# A minibinder for a Phycicoccus septum formation-related protein

The starting design is a 90-residue helical minibinder that lays its third helix across an acidic face of the target, a septum formation-related domain-containing protein from Phycicoccus sp. Soil802. All structures and binding outcomes here are computed, and none has been measured.

Target (possibly one domain of the protein): MCIRVPEDQGFINVTVVDCRAEHQAEVMGRAALSGPKKWPGDEAMDTMALQKCREAFEPYIGLSFDESALDMDYFTADREGWQVGDRTVVCLVFDPNDDGASNRALRGVRE

Starting binder: SPRSPNDIGLEDDPAVLRAYEEYVETVAPYAGPDALAELRAASDATVNQAAKAVRRFLRLYLRTNGGNADPEIVRLTREHLRQLAEARAR

Modelled complex:
Amino acid sequence: MCIRVPEDQGFINVTVVDCRAEHQAEVMGRAALSGPKKWPGDEAMDTMALQKCREAFEPYIGLSFDESALDMDYFTADREGWQVGDRTVVCLVFDPNDDGASNRALRGVRE
Amino acid sequence: SPRSPNDIGLEDDPAVLRAYEEYVETVAPYAGPDALAELRAASDATVNQAAKAVRRFLRLYLRTNGGNADPEIVRLTREHLRQLAEARAR
């Protein structure tokens, strides 16, 4: 499934679209983070999310993140969500050469 | 040589500082008057990983600073990304 992100909204108002329609990212999986109730901080959140999404990347794409020309991003809970137990990470992949105007699926492309 | 984070006025956020340090280390071989020739000599894998470090810095910088982000830092960072993309093309 692919995600269209309006230029003025960031990830707040994303739309699920067919991957043949213009999109900015593709969902490659979901994961759960671990940690105490205290908000870990932006650095720890980024490190944990990227680690989980690296694990999802290779089975989805067919190359490891470090070998691939594709890049990744993620959604996580914000501070308020974390403090009430939201541990969700949504792992995203995109082709940086498409410059935000992708129109193909990336599963199994081995790029 | 790479500038100190304090010299460019980065926020006191450890995530931004660490991403900046990775960005600087990744692009340091390609800074200076011979940058284009050195980028064209680098492997595609090396250029791709440099671009990922630069995008990570920019993402974290913008997330942390929002509308307070320094437009010159953003412009220079995007210029580095453009140069890396051009090097991969050939």

Binder helix 3 presents K52, R55, R56 and R59 to a surface that includes target D46, D71 and D73. On binder helix 1, A15 and R18 sit by target E43. Each mutant is built on the running best and compared with it.

## Helix 3 and the acidic face

The first mutant is R56S/R63V. Binder R56 forms a salt bridge with target D46 and leans on L50, while R63 only grazes target Y74. Predicted binding is weaker, and the mutant has no reliable placement. Serine has neither the charge nor the reach for D46, a plausible cause, though R63V may contribute.

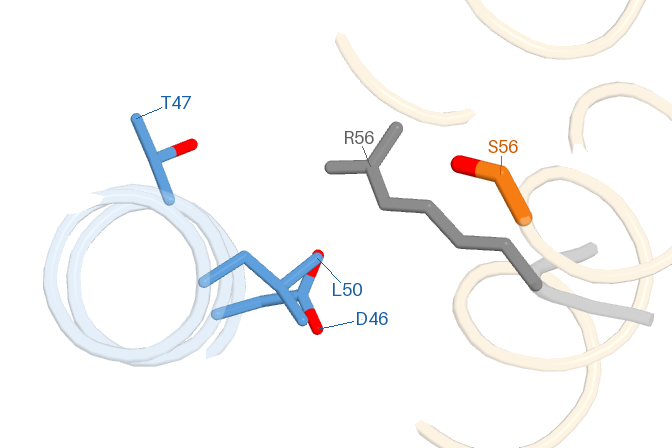
R56S near target D46, T47 and L50, with the old side chain gray, the new one orange and target residues blue. In every panel, a dashed line is a polar contact in that particular model; the discussion ignores those that don't recur across predictions.

R55K/R56M pairs another replacement of R56 with a change at R55, which bridges to target D71 and lies against F94 and P96. This time predicted binding is much weaker, with no trustworthy pose. Methionine cannot form a salt bridge, and lysine keeps the charge but lacks arginine's flat guanidinium group, which may suit that partly aromatic patch.

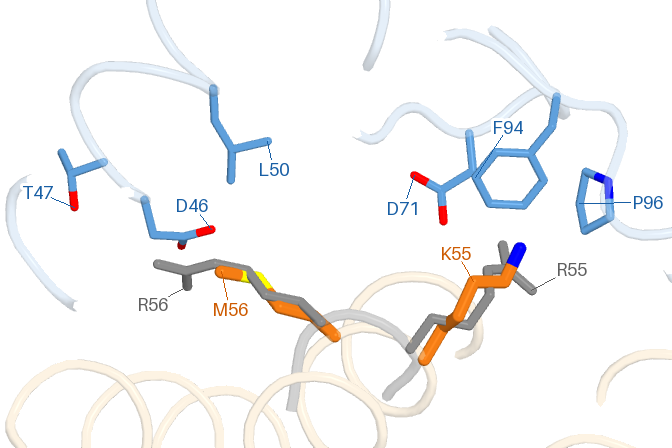
R55K/R56M laid onto the earlier pose, with target D46, T47, L50, D71, F94 and P96.

In A15K/R55L/R59M, the outgoing A15 touches target D42 and E43, R55 pairs with D71, and R59 pairs with D73. Predicted binding falls sharply and the docking becomes uncertain. Greasy side chains facing aspartates are a likely problem, but the changes cannot be separated.

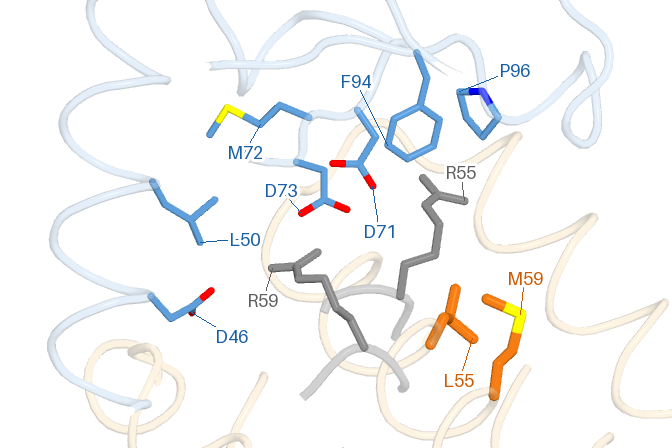
R55L and R59M laid onto the earlier pose, near target D46, D71, D73, F94 and P96.

K52N comes alone. The lysine hydrogen-bonds to the backbone of target F65, S68 and L70, and rests against F65 and D71. The result is far weaker predicted binding, without a dependable pose. A lysine's charged tip can donate to several backbone carbonyls at once, and neutral asparagine is probably too short to reach them.

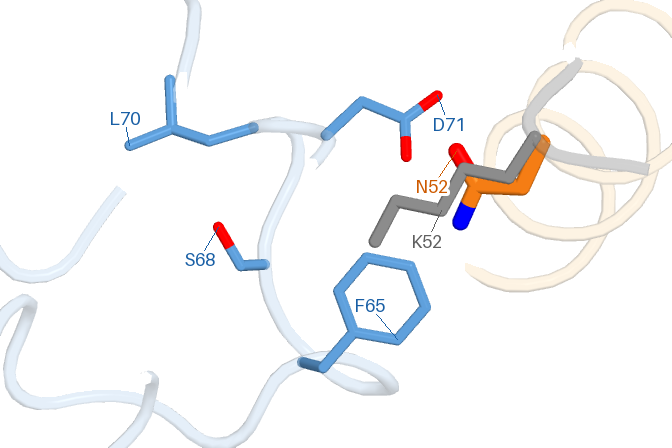
K52N laid onto the earlier pose, beside target F65, S68, L70 and D71.

R18K/K52N repeats that change and also replaces R18, which bridges to target E43 and hydrogen-bonds to T47. Predicted binding is again much weaker and the placement unresolved. Since K52N does this unaided, we learn little about R18K.

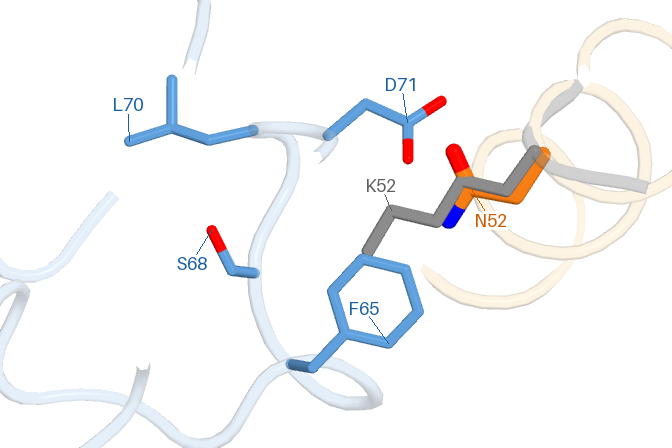
K52N from the R18K/K52N mutant, laid onto the earlier pose by target F65, S68, L70 and D71.

R56M by itself swaps out the arginine that meets target D46 and L50. Predicted binding weakens, and no clear pose emerges. Methionine could in principle cover L50, so the missing charge is the likelier explanation. The loss is smaller than with R55K/R56M, suggesting that R55K carries its own cost.

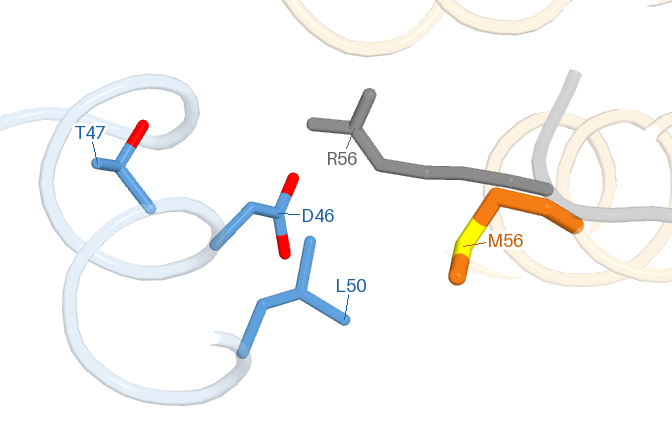
R56M with target D46, T47 and L50.

K52D/R59E reverses the charges that face the target's F65–L70 backbone and D73. Predicted binding is far weaker, with no credible docked arrangement. Carboxylates cannot donate hydrogen bonds to carbonyls and should be repelled by the nearby aspartates.

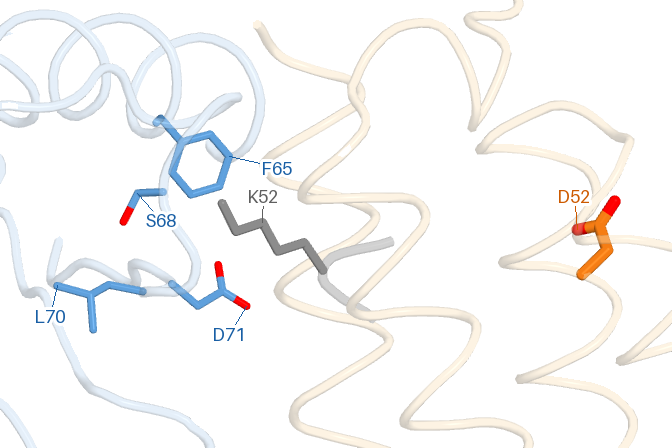
K52D laid onto the earlier pose, with target F65, S68, L70 and D71.

R56E/T64K puts an acid in place of target D46's partner and a lysine at T64, which has no steady contact. The mutant has weaker predicted binding and an uncertain pose. Like serine and methionine, glutamate cannot pair with D46, although the lysine's effect is unknown. The starting design remains the running best.

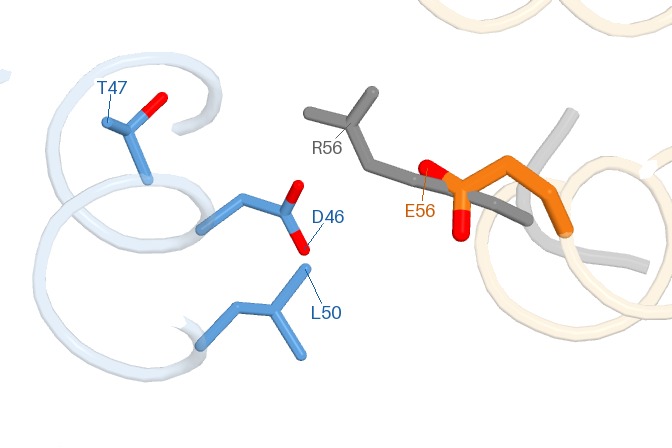
R56E beside target D46, T47 and L50.

## The N-terminal loop and helix 1

P5R replaces a binder loop proline that makes no lasting contact with the target. Predicted binding is stronger, and this becomes the running best. The arginine makes no lasting contact either, so contacts do not explain the gain. Extra positive charge near an acidic protein, or a freer loop, might help.

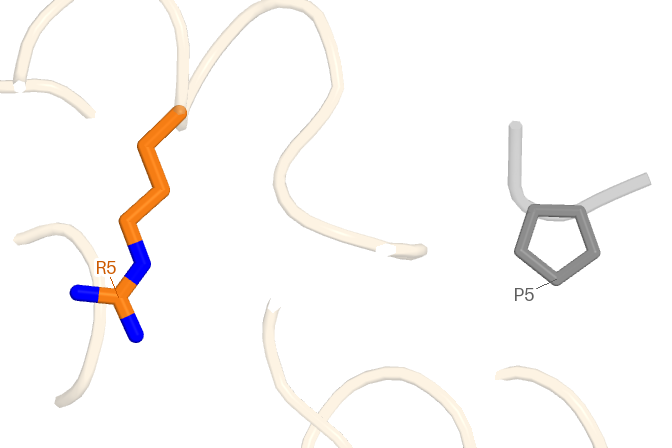
P5R, with the old binder laid onto the new pose and no target residue close enough to draw.

Next is R18E/A19V/T46S. In the running best, R18 forms a salt bridge with target E43, while binder A19 and T46 have no steady contacts. Predicted binding becomes much stronger, and all three changes carry forward.

None of the new side chains holds onto the target, but the pose shifts. Binder P14 and A15 leave target E43 and D42, and binder D13 is no longer close to the like-charged D42. Instead, binder P33 on helix 2 meets E43, and N6 hydrogen-bonds to the target's E67 backbone and touches A69. Perhaps an acid at position 18 discourages helix 1 from sitting by E43 and favors a better fit, but no mutant isolates it.

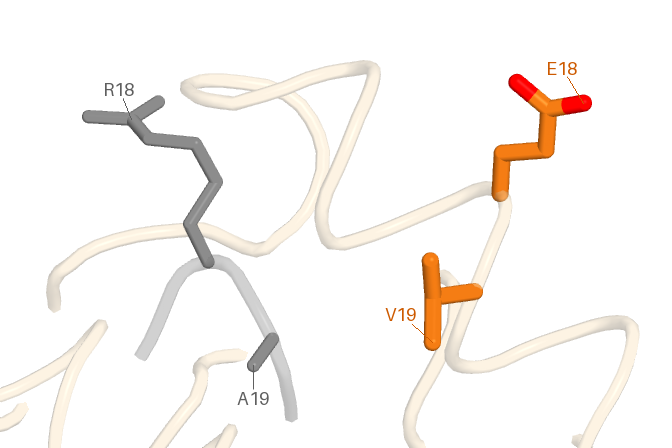
R18E and A19V, with the old binder laid onto the new pose and no target residue near enough to show.

## Helix 2 and target E43

A35V/S43R alters binder A35, whose backbone hydrogen-bonds to target E43, and binder S43, which has no steady contact. Predicted binding strengthens, making this the running best. V35 keeps the backbone bond and R43 gains no stable partner, so the contacts leave the improvement unexplained.

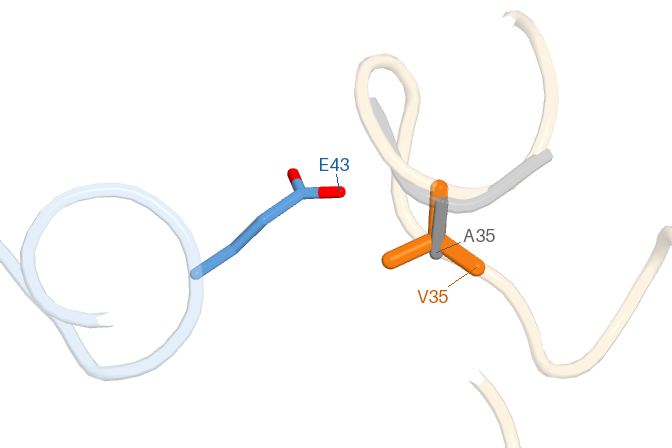
A35V next to target E43.

G32Y adds a ring just before helix 2, where the glycine only brushes target E43. Predicted binding comes out weaker. The tyrosine does lie against E43, and binder R59 and R63 gain contact with target Y74. However, the V35 backbone bond to E43 disappears, as does binder D34's hydrogen bond to T47. A side chain here may push the start of the helix out of position.

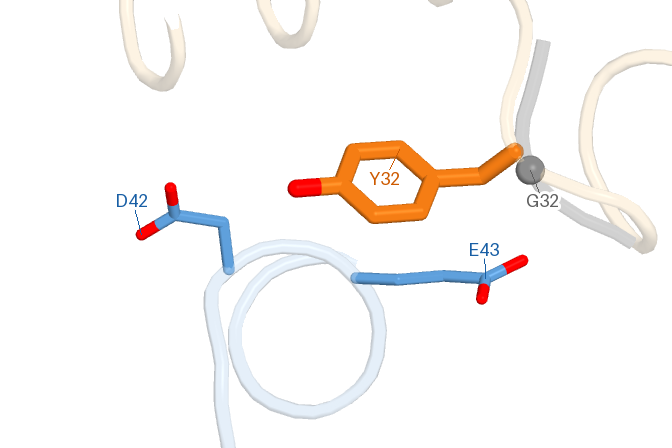
G32Y with target D42 and E43.

G32S/R63M tries a smaller residue at that glycine and replaces R63, which in this pose bridges to target D73 and hydrogen-bonds to Y74. Here too, predicted binding is weaker. S32 hydrogen-bonds to E43, M63 rests on D42, and binder N48 and R59 pick up some packing, but D34 loses its hold on E43 and T47. The disturbance at D34 echoes G32Y, though losing R63's polar bonds could matter as much.

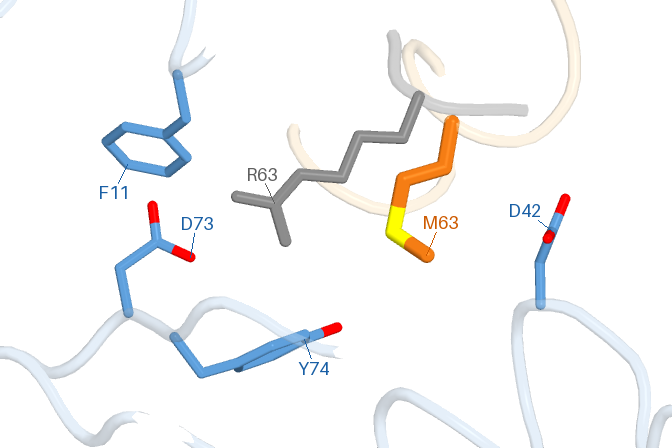
R63M among target F11, D42, D73 and Y74.

## Binder N6 and the target loop

N6F/D34N changes N6, the partner of target E67 and A69, along with D34, which bonds to E43 and T47 despite sharing E43's charge. Predicted binding weakens. N34 preserves those bonds without the repulsion, but F6 finds no steady contact and binder R59 loses a salt bridge to target D46. Either change could be responsible.

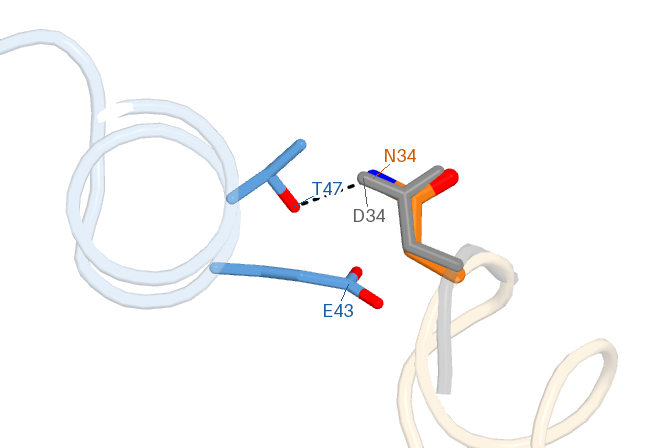
D34N with target E43 and T47.

N6V/R55Q combines another replacement of N6 with one at R55, still against target D71, F94 and P96. The outcome is weaker predicted binding. V6 has no steady contact, and Q55 touches D71 and F94 but gives up the salt bridge and P96. Binder K52 also loses contact with D71, while R59 and R63 gain packing elsewhere. The lost charge at position 55 is a reasonable suspect.

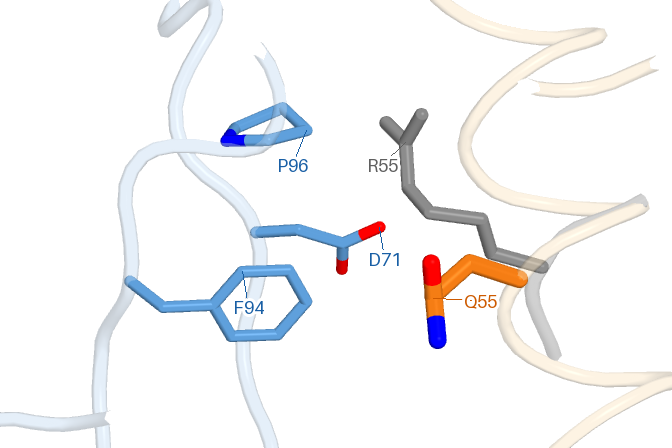
R55Q near target D71, F94 and P96.

N6S alone shortens the side chain that meets the target's E67 backbone and A69. Predicted binding is essentially unchanged, and the running best keeps N6. Serine merely skims E67, so the asparagine's contacts appear dispensable. That shifts suspicion toward D34N and R55Q in the preceding mutants, although hydrophobic residues at position 6 could have their own cost.

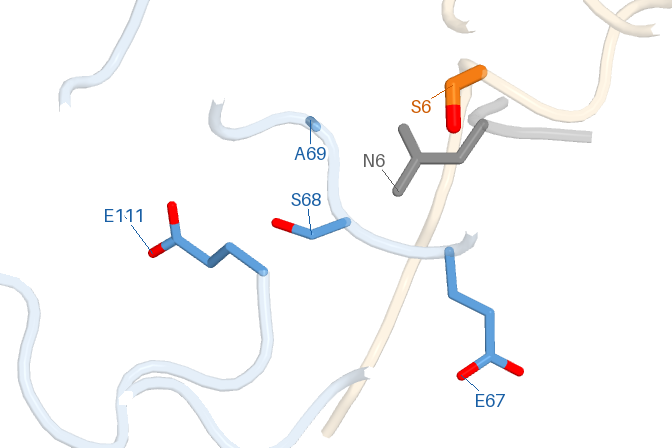
N6S with target E67, S68, A69 and E111.

## Helix 3 in the shifted pose

T64R replaces a threonine that now hydrogen-bonds to target D42. Predicted binding is weaker. The arginine lies against D42 and forms a salt bridge with E43, but the original hydrogen bond is gone. A compact hydroxyl may suit this spot better than a long, flexible side chain, even one of complementary charge.

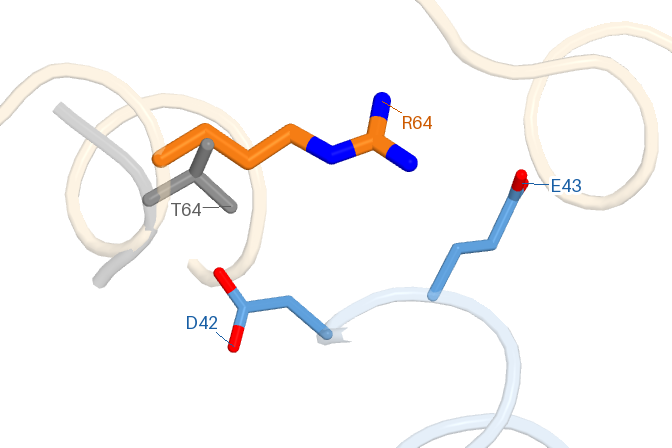
T64R beside target D42 and E43.

K52Y/R56K replaces the lysine bound to the target's loop backbone and the arginine that now engages D46, T47 and L50. Predicted binding is much weaker, and the complex has no convincing pose. Tyrosine, like asparagine and aspartate, lacks lysine's positive tip, which could explain the loss. R56K is never tested alone.

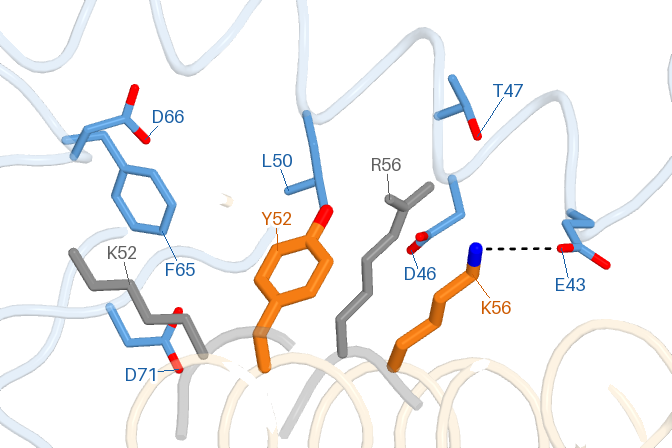
K52Y/R56K with target E43, D46, T47, L50, F65, D66 and D71.

## What this target wants from a binder

The best design overall carries P5R/R18E/A19V/A35V/S43R/T46S. Its predicted binding is far stronger than the starting design's, and its modelled interface is a confident one.

Final binder: SPRSRNDIGLEDDPAVLEVYEEYVETVAPYAGPDVLAELRAARDASVNQAAKAVRRFLRLYLRTNGGNADPEIVRLTREHLRQLAEARAR

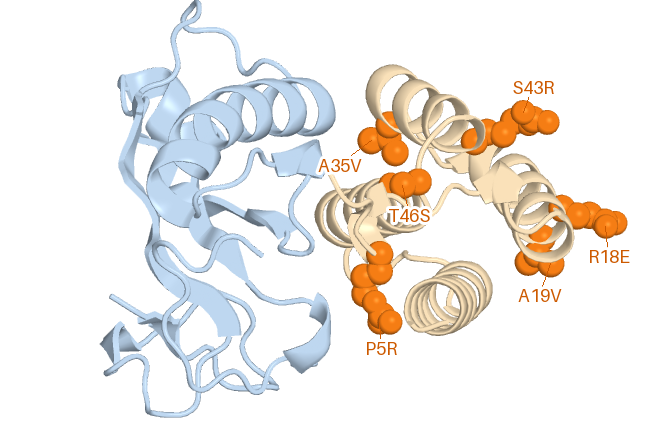
The final complex, with the target pale blue, the binder pale orange and side chains that differ from the start as orange spheres.

The predictions favor a helix of long, positive side chains placed against particular acceptors. Single changes support lysine at binder position 52 for the target's F65, S68 and L70 backbone, and arginine at 56 for D46, T47 and L50. Combined changes suggest keeping R55 for target D71, F94 and P96, R59 for D46, D73 and the M72 backbone, and R63 for D73 and Y74.

Around target D42 and E43, the models favor a close fit: binder T64 for its hydrogen bond, L60 for packing, and G32 leading into helix 2, where the D34 and V35 backbone meets E43. Binder position 6 tolerates serine.

The changes to avoid, by these predictions, are neutral or acidic replacements in the basic row, bulk at position 32, and arginine at 64, where a new salt bridge does not pay off. None of the retained side chains makes a steady target contact, so positions away from the interface also deserve attention, possibly because they influence overall charge and which pose the binder adopts.